Biochemist: The target is a bacterial YdhG-like domain-containing protein: MEEQHRTQLEDYFLSAPAAAQEKLQELRDILRGVAPSARELLKWGKPAFESNTILFAYAAHKAHLSFIPTGPALEPFKKELSGYTVKKDSVQFPYDQPLPGELIRKIAQYRKEDVEERGAKWKY

The starting binder is a nanobody: EVQLVESGGGLVQPGRSLTLSCAASGFNLSDYVRGWYRQAPGKQRELVAAIRDGRTVYADSVKGRFTISRDNAKNSIYLQMNSLRPEDTALYYCAAWEYFDSGRYWGQGTQVTVSS

Structure prediction before any mutation:
Amino acid sequence: MEEQHRTQLEDYFLSAPAAAQEKLQELRDILRGVAPSARELLKWGKPAFESNTILFAYAAHKAHLSFIPTGPALEPFKKELSGYTVKKDSVQFPYDQPLPGELIRKIAQYRKEDVEERGAKWKY
Amino acid sequence: EVQLVESGGGLVQPGRSLTLSCAASGFNLSDYVRGWYRQAPGKQRELVAAIRDGRTVYADSVKGRFTISRDNAKNSIYLQMNSLRPEDTALYYCAAWEYFDSGRYWGQGTQVTVSS
């Protein structure tokens, strides 16, 4: 990770709500496990993983995380996501519940394969 | 060998104070984000307070009551816990980390019990 990107990301993490800290680290660790070669940086004030394009982004809010893998990457998982708040391009995970780590990994892996094997872009 | 060793836990009555201490050996705490976590039985571990380069973050439930501080010369951090409540009962862990490197250093924990 480039040193200036590391500094910006560390500031983001330290500035996040205390309630977010463990889950933010957990989410980042899952995504890094899926995309260990991707660059990590801020895009539009949000942590993101980037290869040829942005793979996924995430954000910490007051009461939840947002995981942003794109709308098309969420579509195959609609049934498994039925218990969560799903937006156009993202899904929300409240801090007062465990992260669905295996589901997050599956969605992230699907998105990565979509980019690498099928030419998917960040915007459709 | 890398170690974080907590001390200062105990049984106290509500409204009283405790100071937790954490000393590091084998590495320099000033190079890290460092802080205090707690875990009550049946609950998720939560960050209580953290400090890096004079910047601090506190859990909402402890703001105004707890203060994290550091002594770089003693390679130590402290948690001053005032106006303790039964809800503060937990195993308190010292930790040191960088968000984007592998590995986080943890102490073994010190128990704080707030009860009549």
């Amino acid at each position: 990770m480039e040193e200036q990107h590391r500094t910006q990301l560390e500031d983001y993490f330290l500035s996040a709500p205390a309630a977010a800290q463990e889950k933010l680290q957990e989410l980042r660790d899952i995504l890094r496990g899926v995309a260990p070669s991707a660059r990590e940086l801020l895009k539009w004030g949000k942590p993101a993983f980037e290869s040829n394009t942005i793979l996924f982004a995430y954000a910490a809010h007051k009461a939840h995380l947002s995981f942003i893998p794109t709308g098309p990457a969420l579509e195959p998982f609609k049934k498994e996501l039925s218990g969560y708040t799903v937006k156009k391009d993202s899904v929300q995970f409240p801090y007062d519940q465990p992260l669905p780590g295996e589901l997050i990994r599956k969605i992230a892996q699907y998105r990565k394969e979509d980019v690498e094997e099928r030419g998917a872009k960040w915007k459709y | 060998e890398v170690q974080l060793v907590e001390s200062g836990g105990g049984l106290v009555q509500p409204g009283r104070s405790l100071t937790l201490s954490c000393a590091a050996s084998g590495f320099n705490l000033s190079d890290y984000v460092r802080g205090w976590y707690r875990q009550a039985p049946g609950k998720q571990r939560e960050l209580v307070a953290a400090i890096r380069d004079g910047r601090t973050v506190y859990a909402d439930s402890v703001k105004g009551r707890f203060t994290i501080s550091r002594d770089n010369a003693k390679n130590s951090i402290y948690l001053q816990m005032n106006s303790l409540r039964p809800e503060d009962t937990a195993l308190y862990y010292c930790a040191a980390w960088e968000y984007f490197d592998s590995g986080r250093y943890w102490g073994q924990g010190t128990q704080v019990t707030v009860s009549s």

Where do they meet?

Structural biologist: On a mostly helical surface, where the target's nonpolar Leu9, Phe13, Leu14 and Ala18 lie among charged residues such as Glu10, Asp11 and Glu22. The binder uses CDR2, CDR3 and part of its framework. Numbering is sequential along each chain, with no antibody scheme. All structures and outcomes here are computed predictions, not assay measurements.

Biochemist: The binder's Tyr58, in CDR2, grazes target Ala18. Its Tyr99, in CDR3, rests against target Glu10, Phe13 and Leu14 and hydrogen-bonds to Gln21 and Gln25. Does Tyr58Glu with Tyr99Lys do anything to binding at all?

Structural biologist: Yes, it greatly weakens predicted binding, and no reliable pose emerges. A charge on that largely nonpolar patch may be costly, though either mutation could be responsible.

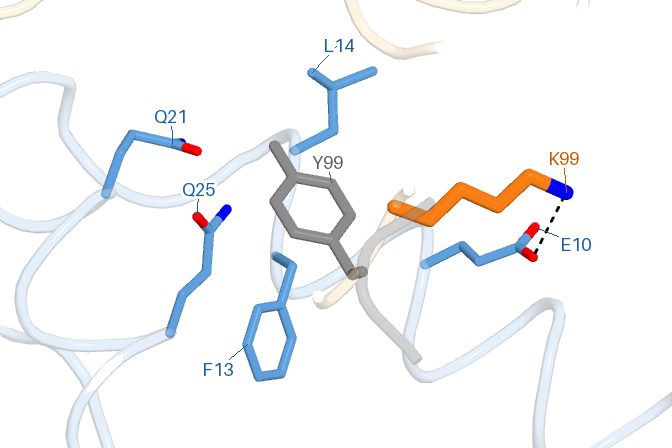
Tyr99Lys near target Glu10, Phe13 and Leu14, with the old side chain gray, the new one orange and target residues blue. In every panel, a dashed line is a polar contact in that particular model; only those that persist from model to model count as bonds in the text.

Biochemist: Binder Arg55, in CDR2, forms a salt bridge with target Asp11 and a hydrogen bond with Ser15. Binder Phe100, in CDR3, nestles against target Met1, Leu9, Glu10, Phe13 and Arg28. Would the Arg55Asn, Phe100Tyr variant bind less well than the running best?

Structural biologist: Yes, far less well in the prediction, and its placement is uncertain. Asparagine cannot keep the salt bridge, and tyrosine's hydroxyl may be awkward to bury.

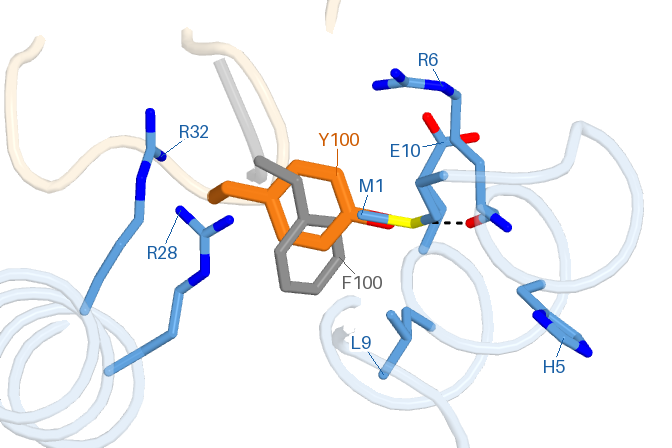
Phe100Tyr near target Met1, Leu9, Glu10 and Arg28.

Biochemist: In CDR2, Arg52 pairs with target Glu10, as Arg55 does with target Asp11. Would Arg52Lys with Arg55Lys make the binder better?

Structural biologist: Probably, yes, and this becomes the running best. Both lysines keep those salt bridges, although the bond to target Ser15 goes, as does binder Arg104's bridge to target Glu22. The contacts don't explain the gain.

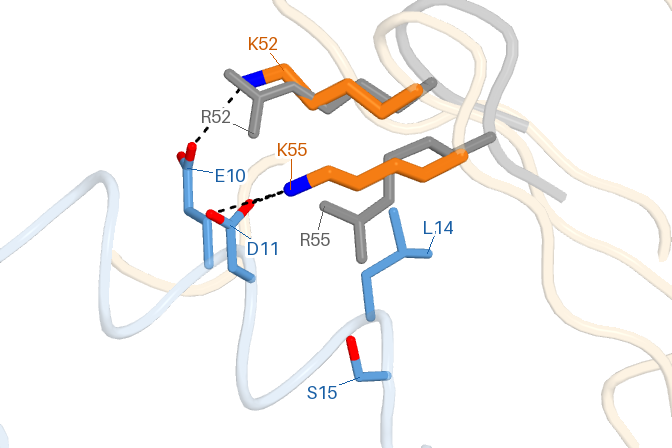
Arg52Lys and Arg55Lys near target Glu10, Asp11 and Ser15.

Biochemist: Binder Lys55 now pairs with target Asp11, and Val57, also in CDR2, touches target Ala18. Would swapping the running best for the Lys55Leu, Val57Tyr variant improve our hit?

Structural biologist: No, it's a large predicted setback, with no dependable pose. Leucine removes the charge, and tyrosine may be too bulky for valine's place.

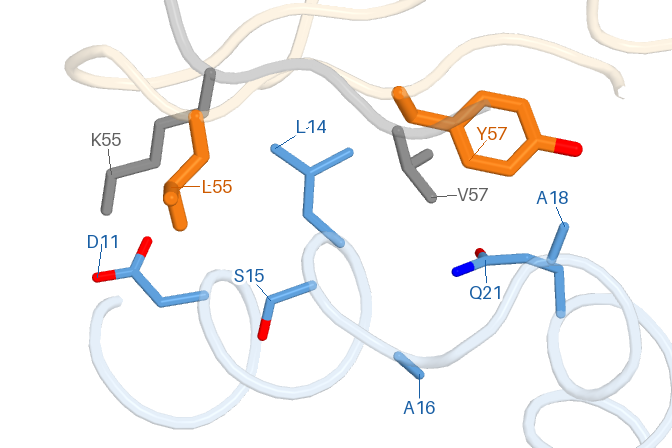
Lys55Leu and Val57Tyr near target Asp11, Leu14 and Ala18.

Biochemist: In CDR2, Lys52 bridges to target Glu10 and Ala59 brushes target Ala18. How would you classify the Lys52Asn, Ala59Val variant?

Structural biologist: As strongly affinity-reducing, by prediction. Valine sits against target Ala18, but asparagine only skims Leu14. The lost salt bridge is a plausible cause, though valine may contribute.

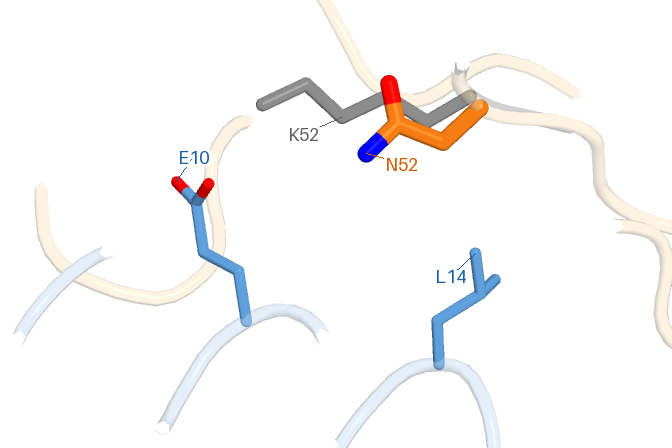
Lys52Asn near target Glu10 and Leu14.

Biochemist: In CDR3, Tyr99 covers target Glu10, Phe13 and Leu14, while Asp101 pairs with target Arg6. Weaker or stronger: the binder with Tyr99Asp and Asp101Gln?

Structural biologist: Much weaker, as modelled. The new aspartate loses target Phe13 and Leu14 and lies against Glu10, where like charges probably repel. The glutamine makes only marginal contacts.

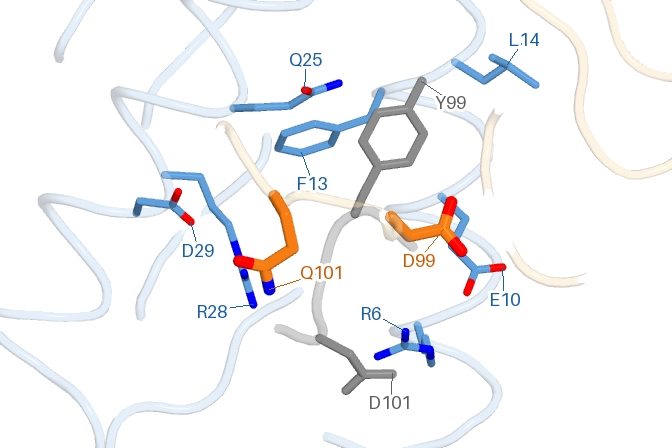
Tyr99Asp and Asp101Gln near target Arg6, Glu10, Phe13 and Arg28.

Biochemist: In CDR2, Ala50 just reaches target Leu14, and Val57 leans on target Ala18. Does Ala50Glu with Val57Ala affect binding?

Structural biologist: Yes, predicted binding falls sharply, without a trustworthy pose. Putting a charge near a nonpolar surface and trimming a nonpolar contact could both hurt.

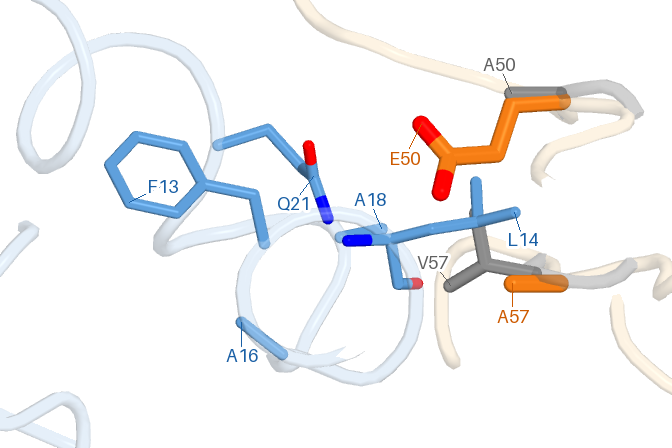
Ala50Glu and Val57Ala, laid onto the earlier design's pose, near target Leu14 and Ala18.

Biochemist: Lys55Val replaces the binder's partner for target Asp11, and Phe100Met replaces its ring against target Met1, Leu9, Glu10, Phe13 and Arg28. Would this variant bind less well than the running best?

Structural biologist: Yes, it's expected to bind far less well. Valine touches target Leu14, and methionine keeps Leu9, Phe13 and Arg28 but loses Met1 and Glu10. Both CDR2 salt bridges disappear, and binder Tyr99 slips off target Phe13, so the damage seems widespread.

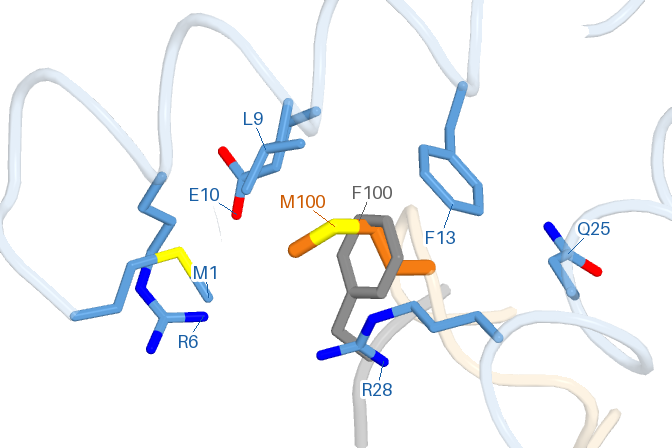
Phe100Met, with the old binder laid onto the new pose, near target Leu9, Phe13 and Arg28.

Biochemist: Binder Asp31, in CDR1, has no consistent contact, while Val57 meets target Ala18. Would Asp31Asn with Val57Ile make the binder better?

Structural biologist: Probably, yes, and both mutations carry forward. Isoleucine reaches target Leu14 and Gln21 as well as Ala18, and binder Val33 and Lys52 also settle against Leu14. Asn31 still has no steady partner, so isoleucine's extra carbon is the likelier explanation, though no variant isolates it.

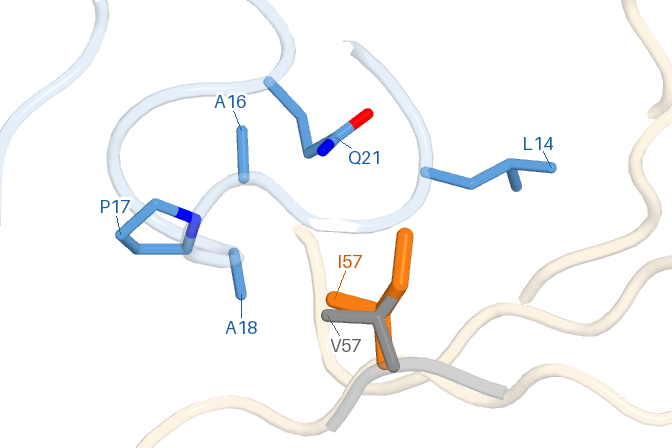
Val57Ile near target Leu14, Ala18 and Gln21.

Biochemist: So Val33, in CDR1, now touches target Leu14, while binder Tyr58 still grazes target Ala18. Would moving to the Val33Trp, Tyr58Trp variant improve our hit?

Structural biologist: No, the prediction is a major setback, with no convincing placement. There may be too little room for one or both large rings.

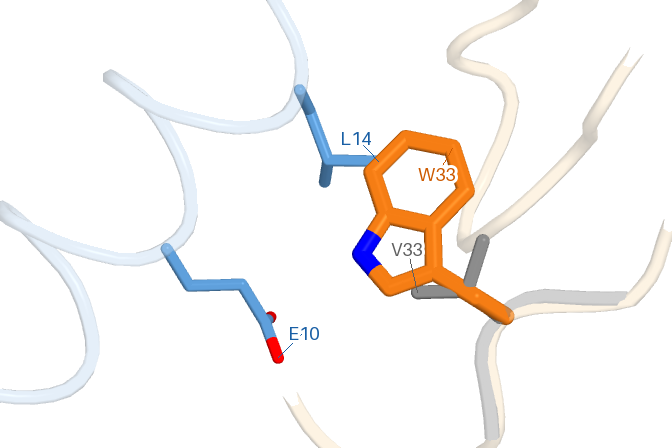
Val33Trp, laid onto the earlier design's pose, near target Glu10 and Leu14.

Biochemist: Take Tyr58Arg, at that same light contact, with Tyr99Lys, where the binder's tyrosine spans target Glu10, Phe13, Leu14, Gln21 and Gln25. Affinity-enhancing, affinity-reducing or neutral?

Structural biologist: Predicted to be severely affinity-reducing, and the pose is unresolved. Lysine again seems ill suited to that patch, but both Tyr99Lys variants also replace binder Tyr58.

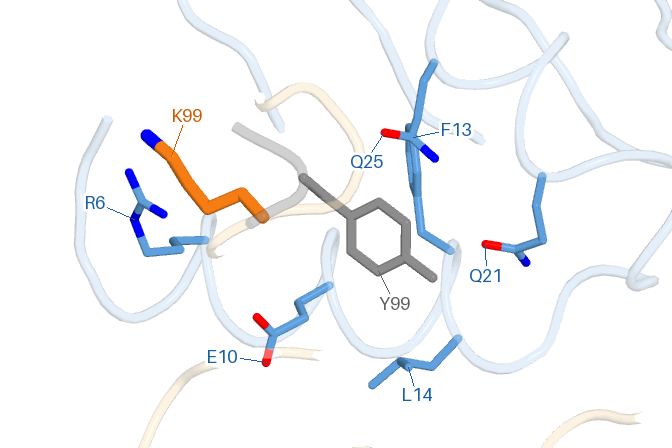
Tyr99Lys, laid onto the earlier design's pose, near target Glu10, Phe13 and Leu14.

Biochemist: Binder Tyr99 also hydrogen-bonds to target Gln21, and binder Asp101 still pairs with target Arg6. Weaker or stronger with Tyr99Leu and Asp101Gly?

Structural biologist: Stronger, as computed, making this the running best. Leucine keeps target Glu10, Phe13 and Leu14 without the hydrogen bond, and glycine has no lasting contact. Binder Tyr37 regains a hydrogen bond to target Glu22, while binder Val33 leaves Leu14. The two lost polar links appear dispensable. Leucine may fit better, or glycine may let the loop relax.

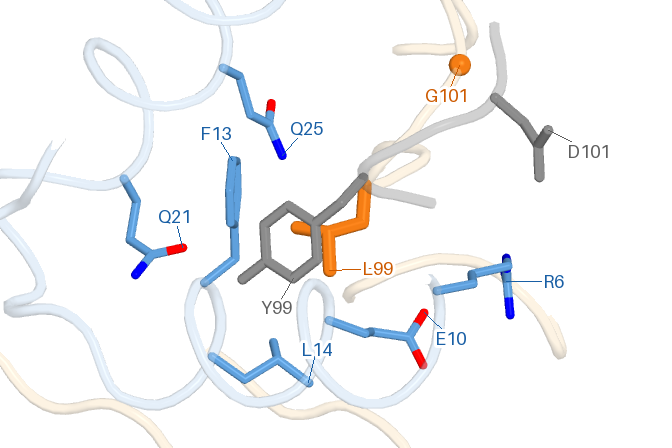
Tyr99Leu and Asp101Gly near target Arg6, Glu10, Phe13 and Leu14.

Biochemist: With binder Leu99 on target Glu10, Phe13 and Leu14, and binder Tyr58 skimming target Ala18, does Tyr58Ser with Leu99Ala change binding?

Structural biologist: Yes, it weakens modelled binding a great deal. Serine still skims target Ala18, but alanine keeps only Glu10. It is probably too short to cover the nonpolar pair.

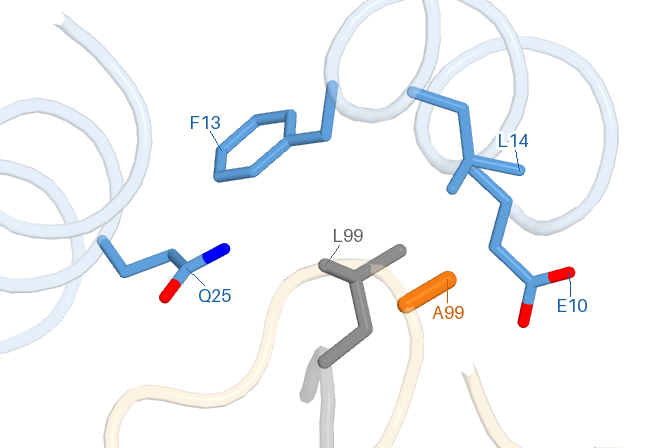
Leu99Ala near target Glu10, Phe13 and Leu14.

Biochemist: Leu99Phe enlarges that same binder side chain, and Ala59Val alters a faint contact with target Ala18. Would this variant bind less well than the running best?

Structural biologist: Yes, far less well by prediction. Phenylalanine keeps leucine's partners and adds target Gln25, valine hardly touches Ala18, and binder Tyr37 loses its bond to target Glu22. The contacts don't readily explain so large a drop. Both Ala59Val variants fare badly, so the ring may not be to blame.

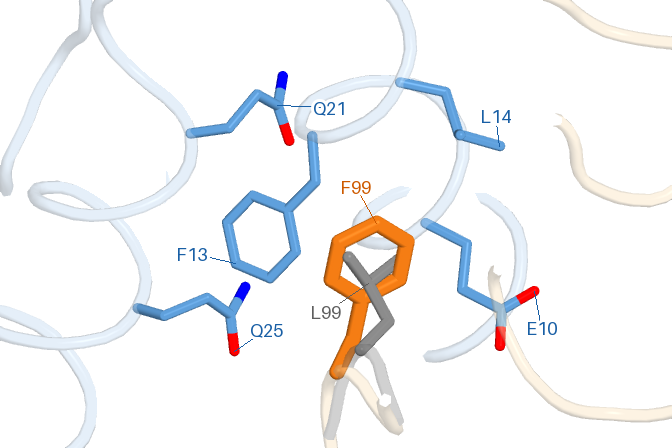
Leu99Phe near target Glu10, Phe13, Leu14 and Gln25.

Biochemist: Binder Lys55 bridges to target Asp11 and lies along Leu14, while Glu98, in CDR3, brushes target Gln25. Would Lys55Leu with Glu98Asp make the binder better?

Structural biologist: Probably not; it looks worse. Leucine keeps target Leu14 but loses the salt bridge, and the aspartate stays peripheral. That suggests nonpolar contact alone doesn't replace the charge.

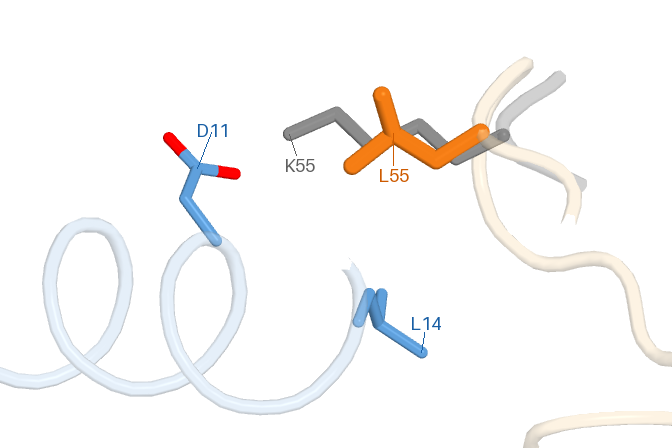
Lys55Leu near target Asp11 and Leu14.

Biochemist: Lys55His changes that same lysine, and Phe100Gln replaces the binder's ring among target Met1, Arg6, Leu9, Glu10, Phe13 and Arg28. Would this variant improve our hit?

Structural biologist: No, it's a large computed setback. Histidine touches target Leu14 without pairing with Asp11. Glutamine hydrogen-bonds to target Arg6, Glu10 and Arg28 but gives up Met1, Leu9 and Phe13. The new bonds apparently cannot repay the combined losses.

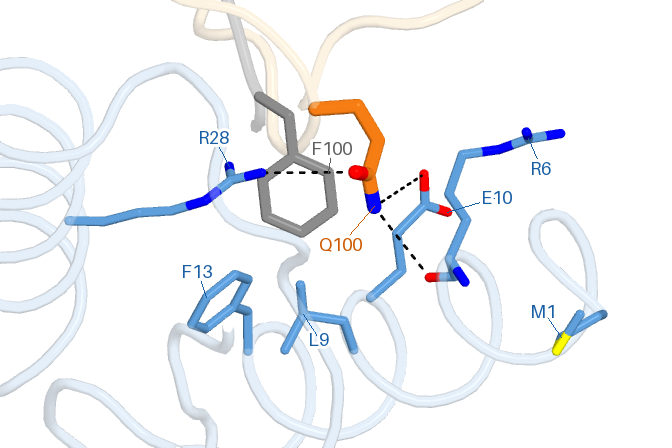
Phe100Gln near target Arg6, Leu9, Glu10, Phe13 and Arg28.

Biochemist: Which design is best overall?

Structural biologist: The one carrying Asp31Asn, Arg52Lys, Arg55Lys, Val57Ile, Tyr99Leu and Asp101Gly. It is predicted to be far better than the start, with a confidently modelled interface: EVQLVESGGGLVQPGRSLTLSCAASGFNLSNYVRGWYRQAPGKQRELVAAIKDGKTIYADSVKGRFTISRDNAKNSIYLQMNSLRPEDTALYYCAAWELFGSGRYWGQGTQVTVSS

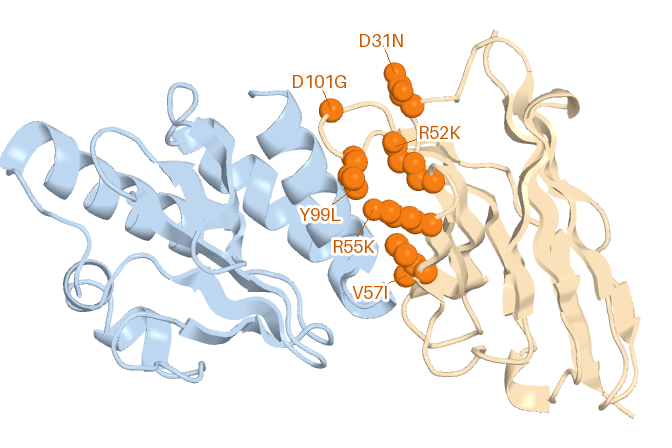
The whole final complex, with the target pale blue, the binder pale orange and side chains that differ from the start as orange spheres.

Biochemist: What does this target want from a binder?

Structural biologist: The predictions favor a nonpolar core with positive charges beside it. On the binder, that means Phe100 against target Leu9 and Phe13, Leu99 over target Phe13 and Leu14, and Ile57 across target Leu14 and Ala18. Lysines at binder positions 52 and 55 pair with target Glu10 and Asp11 while also touching Leu14. In the unchanged framework, Tyr37 and Arg45 hold target Glu22, Leu47 covers target Ala18 and Gln21, and Asp60 pairs with target Lys62.

They disfavor removing the binder's charge at 52 or 55, putting a charged or tiny residue at 99, replacing Phe100, and adding large rings at 33 or 57. Variants that alter binder Ala50, Tyr58 or Ala59 also fare poorly, despite those residues' slight contacts. Every mutation comes paired with another, so each of these preferences remains an inference.